# Designing a minibinder against Cse2/CasB

The target is the type I-E CRISPR-associated protein Cse2/CasB from Streptomyces.

Target sequence: MRVVRRACSTPAGRSDLRRGLNIVLADLEHPTGDAGESRWPLYTHLMAAGYQPPATANAELPRLLVAALYATHDAPNPRTFETTGAAPEAPFKPWHNLGWSFATACHRGVMTRDNATGTLGYLAELDQTTLQREIPAVVERLRSAKVRIIWPLLLKDLLRWPHQPAQVRLDWARSFHSTDSEETVK

Starting binder: HHHISPAAAADLADYLDFLVDDAEEKTEDYLEFRAAYRRERRRLRREGASEEELEALDELIEEYYSDLVEYMAHLVRDAVEAVRYYLG

Here is the predicted structure of the unmutated complex.
Amino acid sequence: MRVVRRACSTPAGRSDLRRGLNIVLADLEHPTGDAGESRWPLYTHLMAAGYQPPATANAELPRLLVAALYATHDAPNPRTFETTGAAPEAPFKPWHNLGWSFATACHRGVMTRDNATGTLGYLAELDQTTLQREIPAVVERLRSAKVRIIWPLLLKDLLRWPHQPAQVRLDWARSFHSTDSEETVK
Amino acid sequence: HHHISPAAAADLADYLDFLVDDAEEKTEDYLEFRAAYRRERRRLRREGASEEELEALDELIEEYYSDLVEYMAHLVRDAVEAVRYYLG
């Protein structure tokens, strides 16, 4: 995430990473397509910030998706000097996954427990590609309600999904049900 | 037991690289936070901040360090689980 934050530190970097969401989603629909040339705006800023592409598409697409989502929802706007997004300064626990984010939404009254349970259950049945297509809508819902998302943990879970989906599902369920009386935002 | 396809080996290597990068990032974040904490504590003391304000700041760095240690233990456990999964 430091690489992504560095890439977003300029208006051009932030703008190109935000536009990159459509590029990544197009690649998810057409996995055999020519992704290299269409990804150039993303690569220009990410590689200048220290990004090193992984060996596999299953490992790269989650990284690019999370970069674009961070740029869209949490990267501050350098030109306006507004702080409408939370700075990722507060420490977080290794269980602060999407299950924790949904539980936080329920505790704040911005999501019903039935809706959160249904959404998590739906996401849990998806393969990695379909999950990545659905994640932008989930992120939009949570971030528009100012519910915190821990981007390195989201990325970790997307990377684990092809090989350890049962463990990721269990981790999300544990975080959702064990977040009983915690106040998460200071 | 220890036969792994080239594709599975590449996926494991990419995942372990992510875990190393995440550990390095968390460590760098802590070092920056600790430096900022030391600067802010000196500033507050010079400005006559209350003992209560100084204690609140000290609690933040203590919590951060405790969270870092716990997080690193989870990364090590995660790496071991990933290796076991790919090796069968």

All structures and binding outcomes here are computed predictions, not measurements.

## Helix 1 and the patch around target L159

Problem: Binder D11 hydrogen-bonds to target T56 and touches target H163, while F18 rests against target L155, K156 and L159. Is predicted binding weaker or stronger with D11Q/F18E?

Solution: Far weaker, with no reliable bound arrangement. Either mutation could be responsible. The starting design remains the parent, the best design so far.

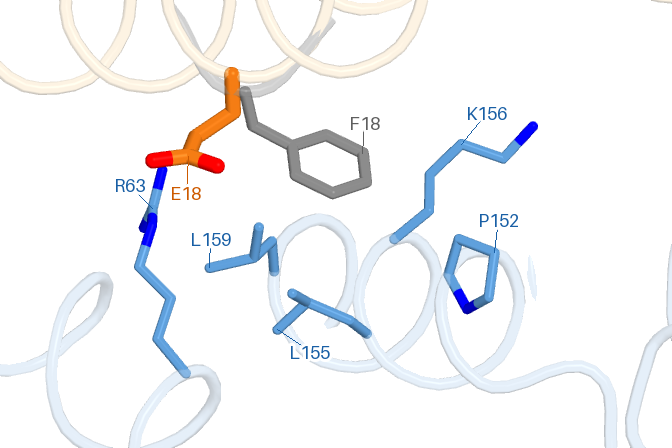
F18E overlaid on the parent's pose near target L155, K156 and L159, with the old side chain gray, the new one orange and target residues blue. In every panel, a dashed line is a polar contact in that particular model; only those that persist from model to model count as bonds in the text.

Problem: F18L/Y64F/Y65F/R84E replaces the same ring, along with Y64, which touches target P91, and two residues without steady contacts. Is this a predicted gain of affinity?

Solution: No, predicted affinity falls sharply and the pose is uncertain. Leucine may fill the ring's space poorly, but the four effects cannot be separated.

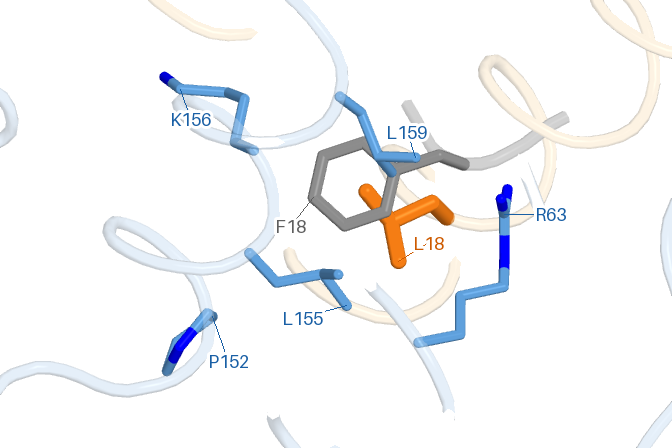
F18L beside target L155, K156 and L159.

Problem: F18E alone puts a carboxylate where the ring meets target L155, K156 and L159. Is this variant expected to bind better than the parent?

Solution: No, it is a far poorer binder in the model, with no settled placement. This mutation is enough by itself, probably because burying a charge against leucines costs hydration and sacrifices hydrophobic packing.

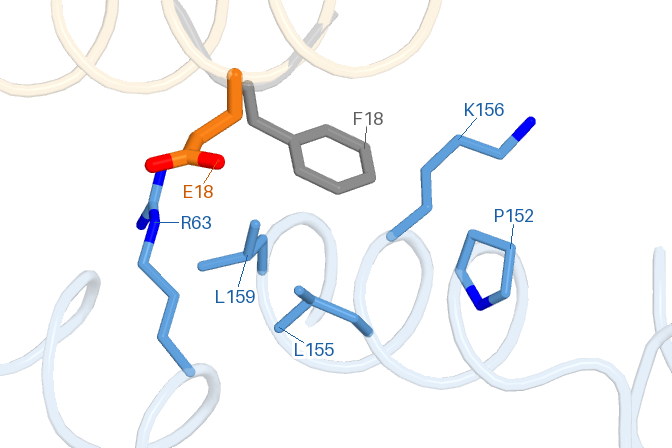
F18E superimposed on the parent's pose, facing target L155, K156 and L159.

Problem: In D14E/Y15F/F33Y/Y64Q, the outgoing D14 contacts target P54, A55, T56, A59 and R63, and Y15 lies against target K156, L159 and R160. F33 has no steady partner, and Y64 touches target P91. Is the prediction an improvement or a regression?

Solution: An improvement, and this variant becomes the parent. F15 also reaches target H163, while Y33 touches target P88 and hydrogen-bonds to the target E89 backbone. These additions may outweigh the contacts lost by E14, Q64 and E70 with target T56, P91 and K93, respectively. No single mutation can take the credit.

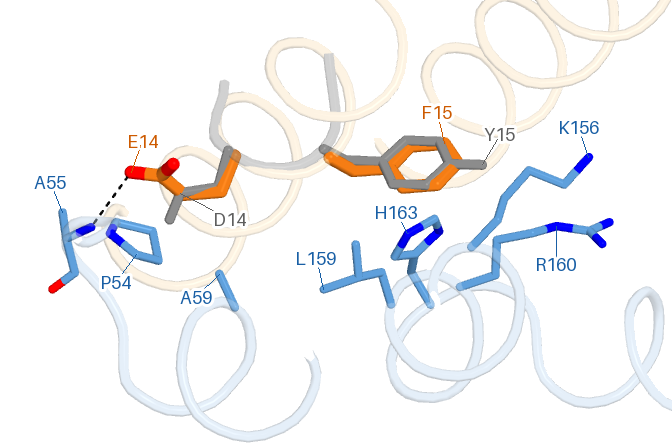
D14E/Y15F with target P54, A55, A59, L159, R160 and H163.

## The target's N-terminus, loops and leucine patch

Problem: Binder L19 grazes target K156, E25 engages target M1, R2 and R5, E70 touches target P94, and Y71 meets target F92, P94 and L153. Going by predicted binding, would you regret ordering L19P/E25D/E70K/Y71F?

Solution: Probably, since modelled binding is far worse and no dependable complex emerges. Proline may disrupt helix 1, though the other mutations could contribute.

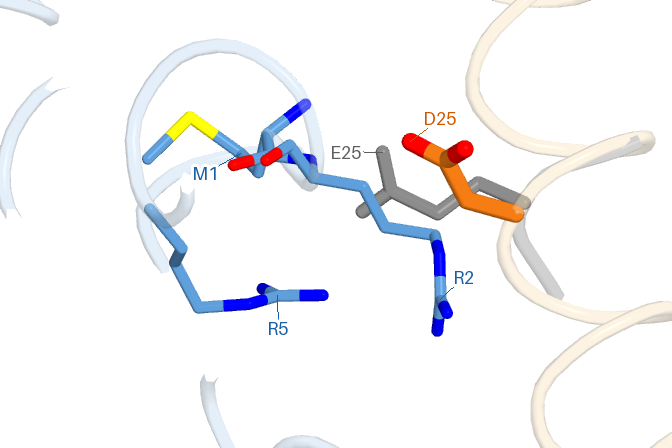
E25D laid onto the parent's pose near target M1, R2 and R5.

Problem: The backbone of binder E81 hydrogen-bonds to target Q164. Is E81D a predicted gain, loss or wash?

Solution: A wash, so the parent stays. D81 only brushes target Q164, suggesting that the bond contributes little.

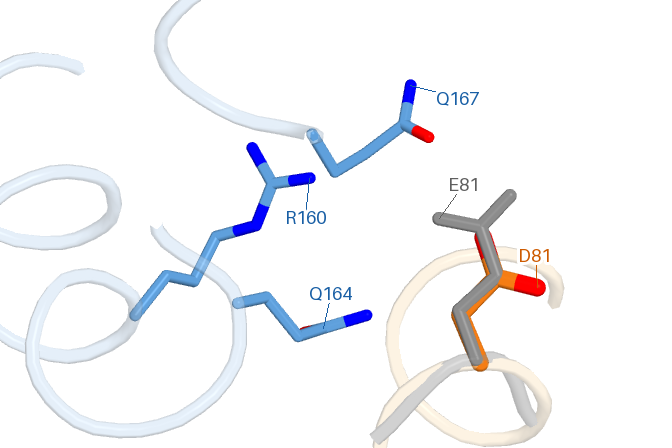
E81D near target R160, Q164 and Q167.

Problem: Binder F18 sits on the target's leucine patch, L155 and L159, and K26 leans on target F92. Is modelled binding weaker or stronger with F18Y/K26W?

Solution: Weaker. Both positions keep their packing, and Y18 adds a hydrogen bond to the target P152 backbone. However, binder E14 loses its bond to target R63, and E32 leaves target P88. The bulkier side chains may shift the binder.

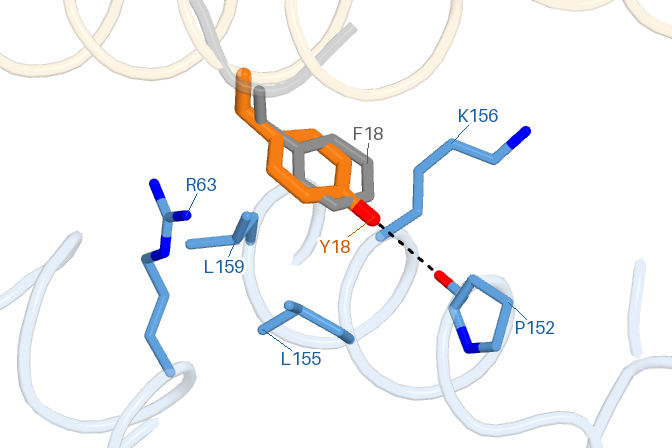
F18Y among target R63, P152, L155, K156 and L159.

Problem: E14D/F18L/E25K/E81Q alters residues contacting target A55, L159, R5 and Q164, respectively. Does predicted affinity improve?

Solution: No, predicted affinity drops steeply, leaving the pose unresolved. K25 may repel the target's arginines, and F18L is again a suspect, but neither is isolated.

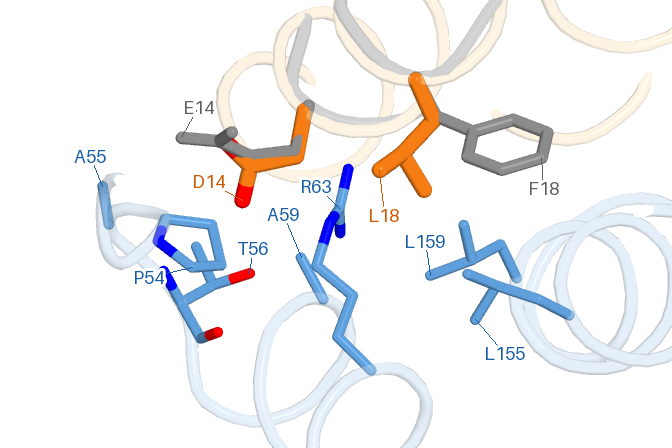
E14D/F18L overlaid on the parent's pose near target A55, T56, L155 and L159.

Problem: Binder F15 spans target K156, L159, R160 and H163, while K26 touches target F92. Is F15I/K26H expected to make a better binder than the parent?

Solution: No, a far poorer one is predicted. H26 keeps its contact, but I15 retains only target H163, and hydrogen bonds to target T56 and R63 disappear. Despite some new contacts elsewhere, binder R77 also comes near the like-charged target R174. Isoleucine probably lacks the ring's reach, although K26H may share the blame.

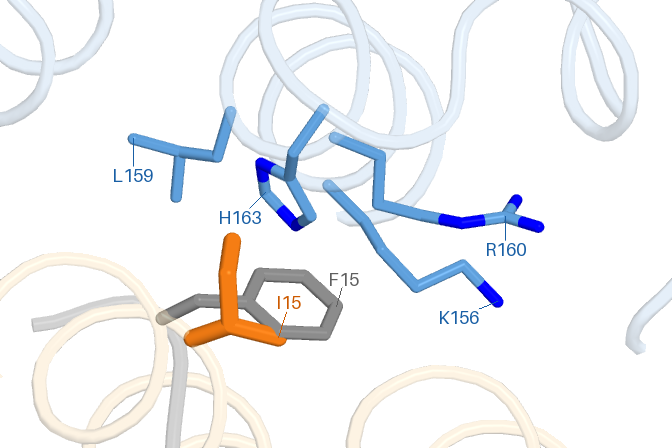
F15I beside target K156, L159, R160 and H163.

Problem: F15W/A82Q enlarges that same ring and an alanine that skims target H163 and Q164. Is modelled binding an improvement or a regression?

Solution: A large predicted regression, without a trustworthy pose. Crowding near target H163 is plausible, since both residues border it.

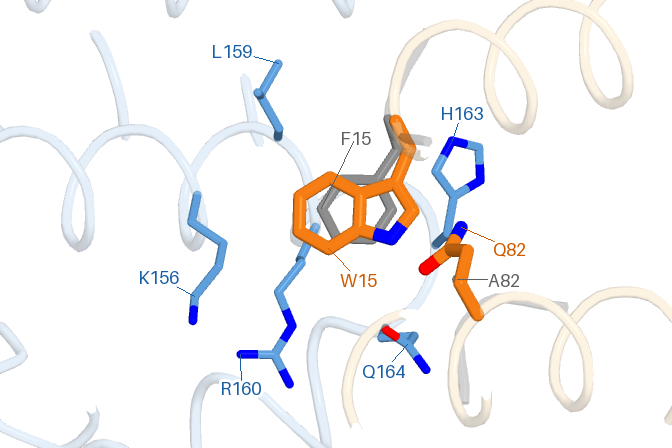
F15W/A82Q with target L159, R160, H163 and Q164.

Problem: In the current parent, F18 still covers target L155, K156 and L159. Would the prediction make you regret ordering F18E here?

Solution: Probably, as computed binding is again far worse, with no convincing placement. The inherited mutations apparently cannot offset a charge on this patch.

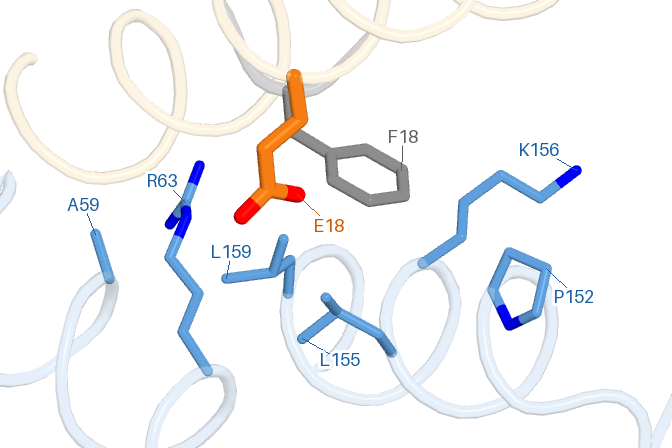
F18E placed on the parent's pose by target L155, K156 and L159.

Problem: Binder E25 hydrogen-bonds to the backbone of target M1 and R2 and forms a salt bridge with target R5. Y33 contacts target P88 and E89. Is E25Q/Y33F a computed gain, loss or wash?

Solution: A loss. Q25 holds only target R2, F33 loses the hydrogen bond to target E89, and binder D29 and E32 leave target P88. Removing the charge, the hydroxyl or both probably loosens this end.

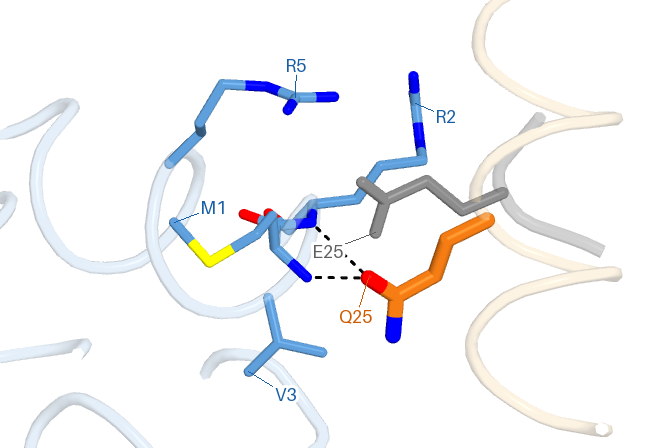
E25Q near target M1, R2, V3 and R5.

## Around target T56 and K156

Problem: Binder A10 lies just within reach of target T56. Is predicted binding weaker or stronger with A10D?

Solution: Neither, and the mutation is not kept. D10 sits more closely against target T56, but this contact seems to add little.

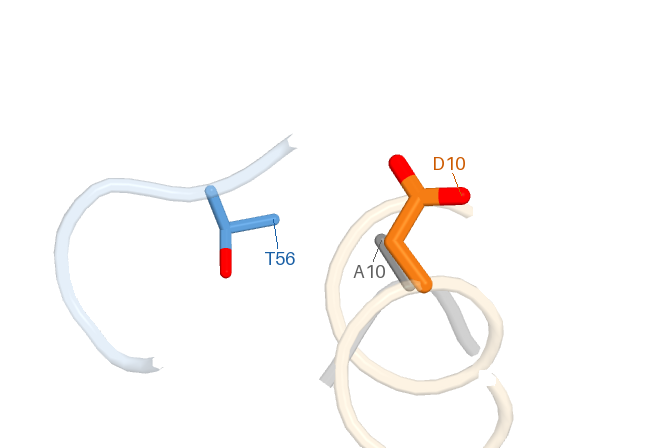
A10D beside target T56.

Problem: F18H changes the type of ring facing target L155, K156 and L159. Is it expected to raise affinity?

Solution: No, it greatly reduces predicted affinity, and the binder's position becomes uncertain. Histidine is smaller and more polar, so aromaticity alone appears insufficient.

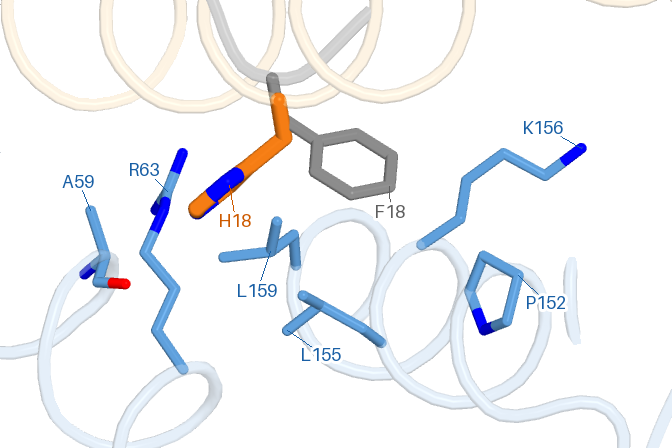
F18H superimposed on the parent's pose near target L155, K156 and L159.

Problem: E14D/F15Y/D67S/E81Q restores two starting residues, at positions facing target A55 and L159. It also replaces D67, salt-bridged to target K93, and E81, bonded to target Q164. Is this variant predicted to bind better than the parent?

Solution: No, it is modelled as a poorer binder. Y15 misses target H163, S67 loses the salt bridge, and Q81 makes only glancing contacts. Bonds regained by D14 and E70, to target T56 and K93, apparently do not compensate.

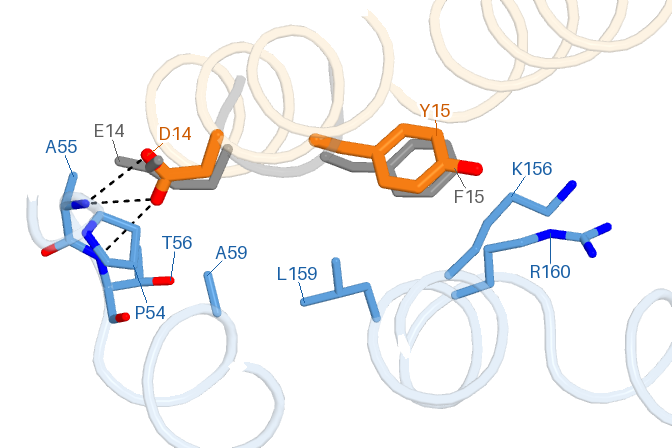
E14D/F15Y with target A55, T56, K156, L159 and R160.

Problem: Binder F18 covers the target's leucine patch, V69 lacks a steady partner, H74 touches target P94, and E81 bonds to target Q164. Is F18E/V69L/H74E/E81G a predicted improvement or regression?

Solution: A large regression, with no reliable complex. F18E does this alone, so the result says little about the other mutations.

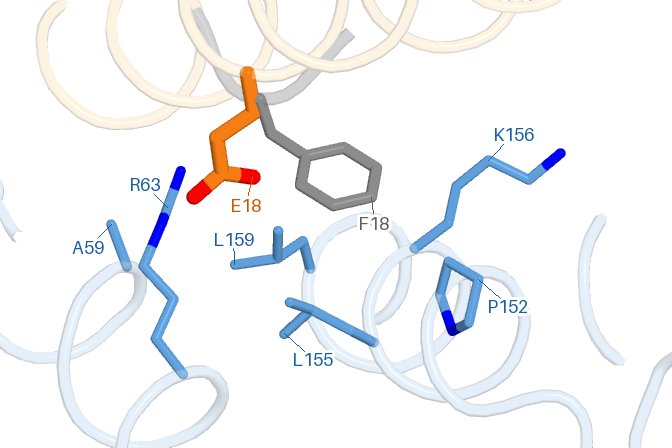
F18E laid onto the parent's pose beside target L155, K156 and L159.

## Target R2 and the P88–P94 loop

Problem: Binder E28 and E32 both form salt bridges with target R2, and E32 also touches target P88. On predicted binding, would you regret ordering E28R/E32A?

Solution: No, modelled binding improves, and this variant becomes the parent. Both bridges vanish, R28 lies against target R2 despite their like charges, and A32 still touches target P88. Binder E81 gains a salt bridge with target R160, but the local contacts do not explain the improvement.

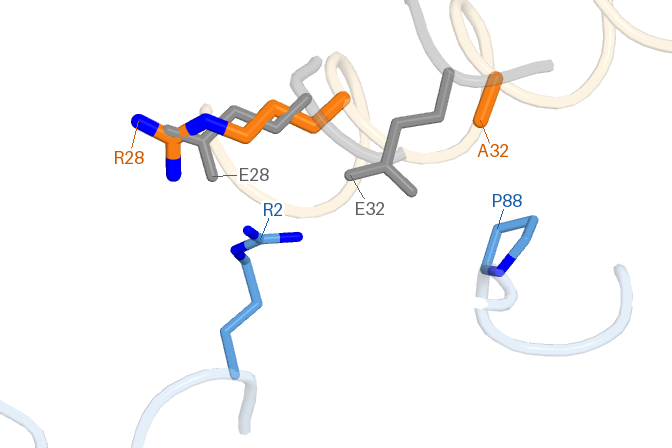
E28R/E32A near target R2 and P88.

Problem: Binder H74 rests on target P94. Is H74D a predicted gain, loss or wash?

Solution: A gain, and it is kept. D74 only grazes target P94 and K156, binder D67 now meets target P94, and R28 eases off target R2. A negative charge may suit the nearby lysine, although D74 forms no salt bridge.

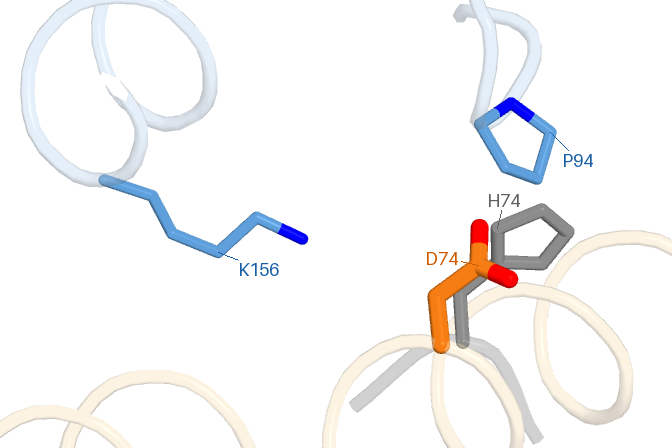
H74D with target P94 and K156.

## What the target wants

The best design carries D14E/Y15F/E28R/E32A/F33Y/Y64Q/H74D and is predicted to bind far better than the starting design.

Final binder: HHHISPAAAADLAEFLDFLVDDAEEKTRDYLAYRAAYRRERRRLRREGASEEELEALDELIEEQYSDLVEYMADLVRDAVEAVRYYLG

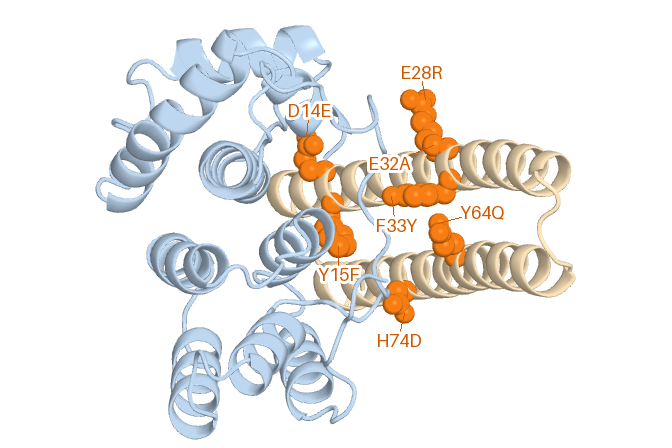
The final complex, with the target pale blue, the binder pale orange and side chains that differ from the start as orange spheres.

The predictions favor phenylalanines at binder positions 18 and 15, covering the target surface from L155 to H163. The evidence is firmest at 18, where glutamate or histidine alone is very damaging. Variants with leucine or tyrosine at 18, or isoleucine, tryptophan or tyrosine at 15, also fare worse, though always alongside other mutations.

Around this core, the favored design pairs binder acids with the target's basic residues: E25 and D29 with R5, E63 and D67 with K93, and D78 with K156 and R160. Binder E14 meets target P54 and A55, while Y33 and Y71 line the target's P88–P94 loop. None of these is tested alone, whereas aspartate at binder position 74 improves the prediction by itself.

The acids at binder positions 28 and 32 appear dispensable, and A10D and E81D make little difference. The predictions argue chiefly against polar residues at 18 and, more tentatively, against resizing the ring at 15, removing the negative charge at 25 or putting proline in the middle of helix 1.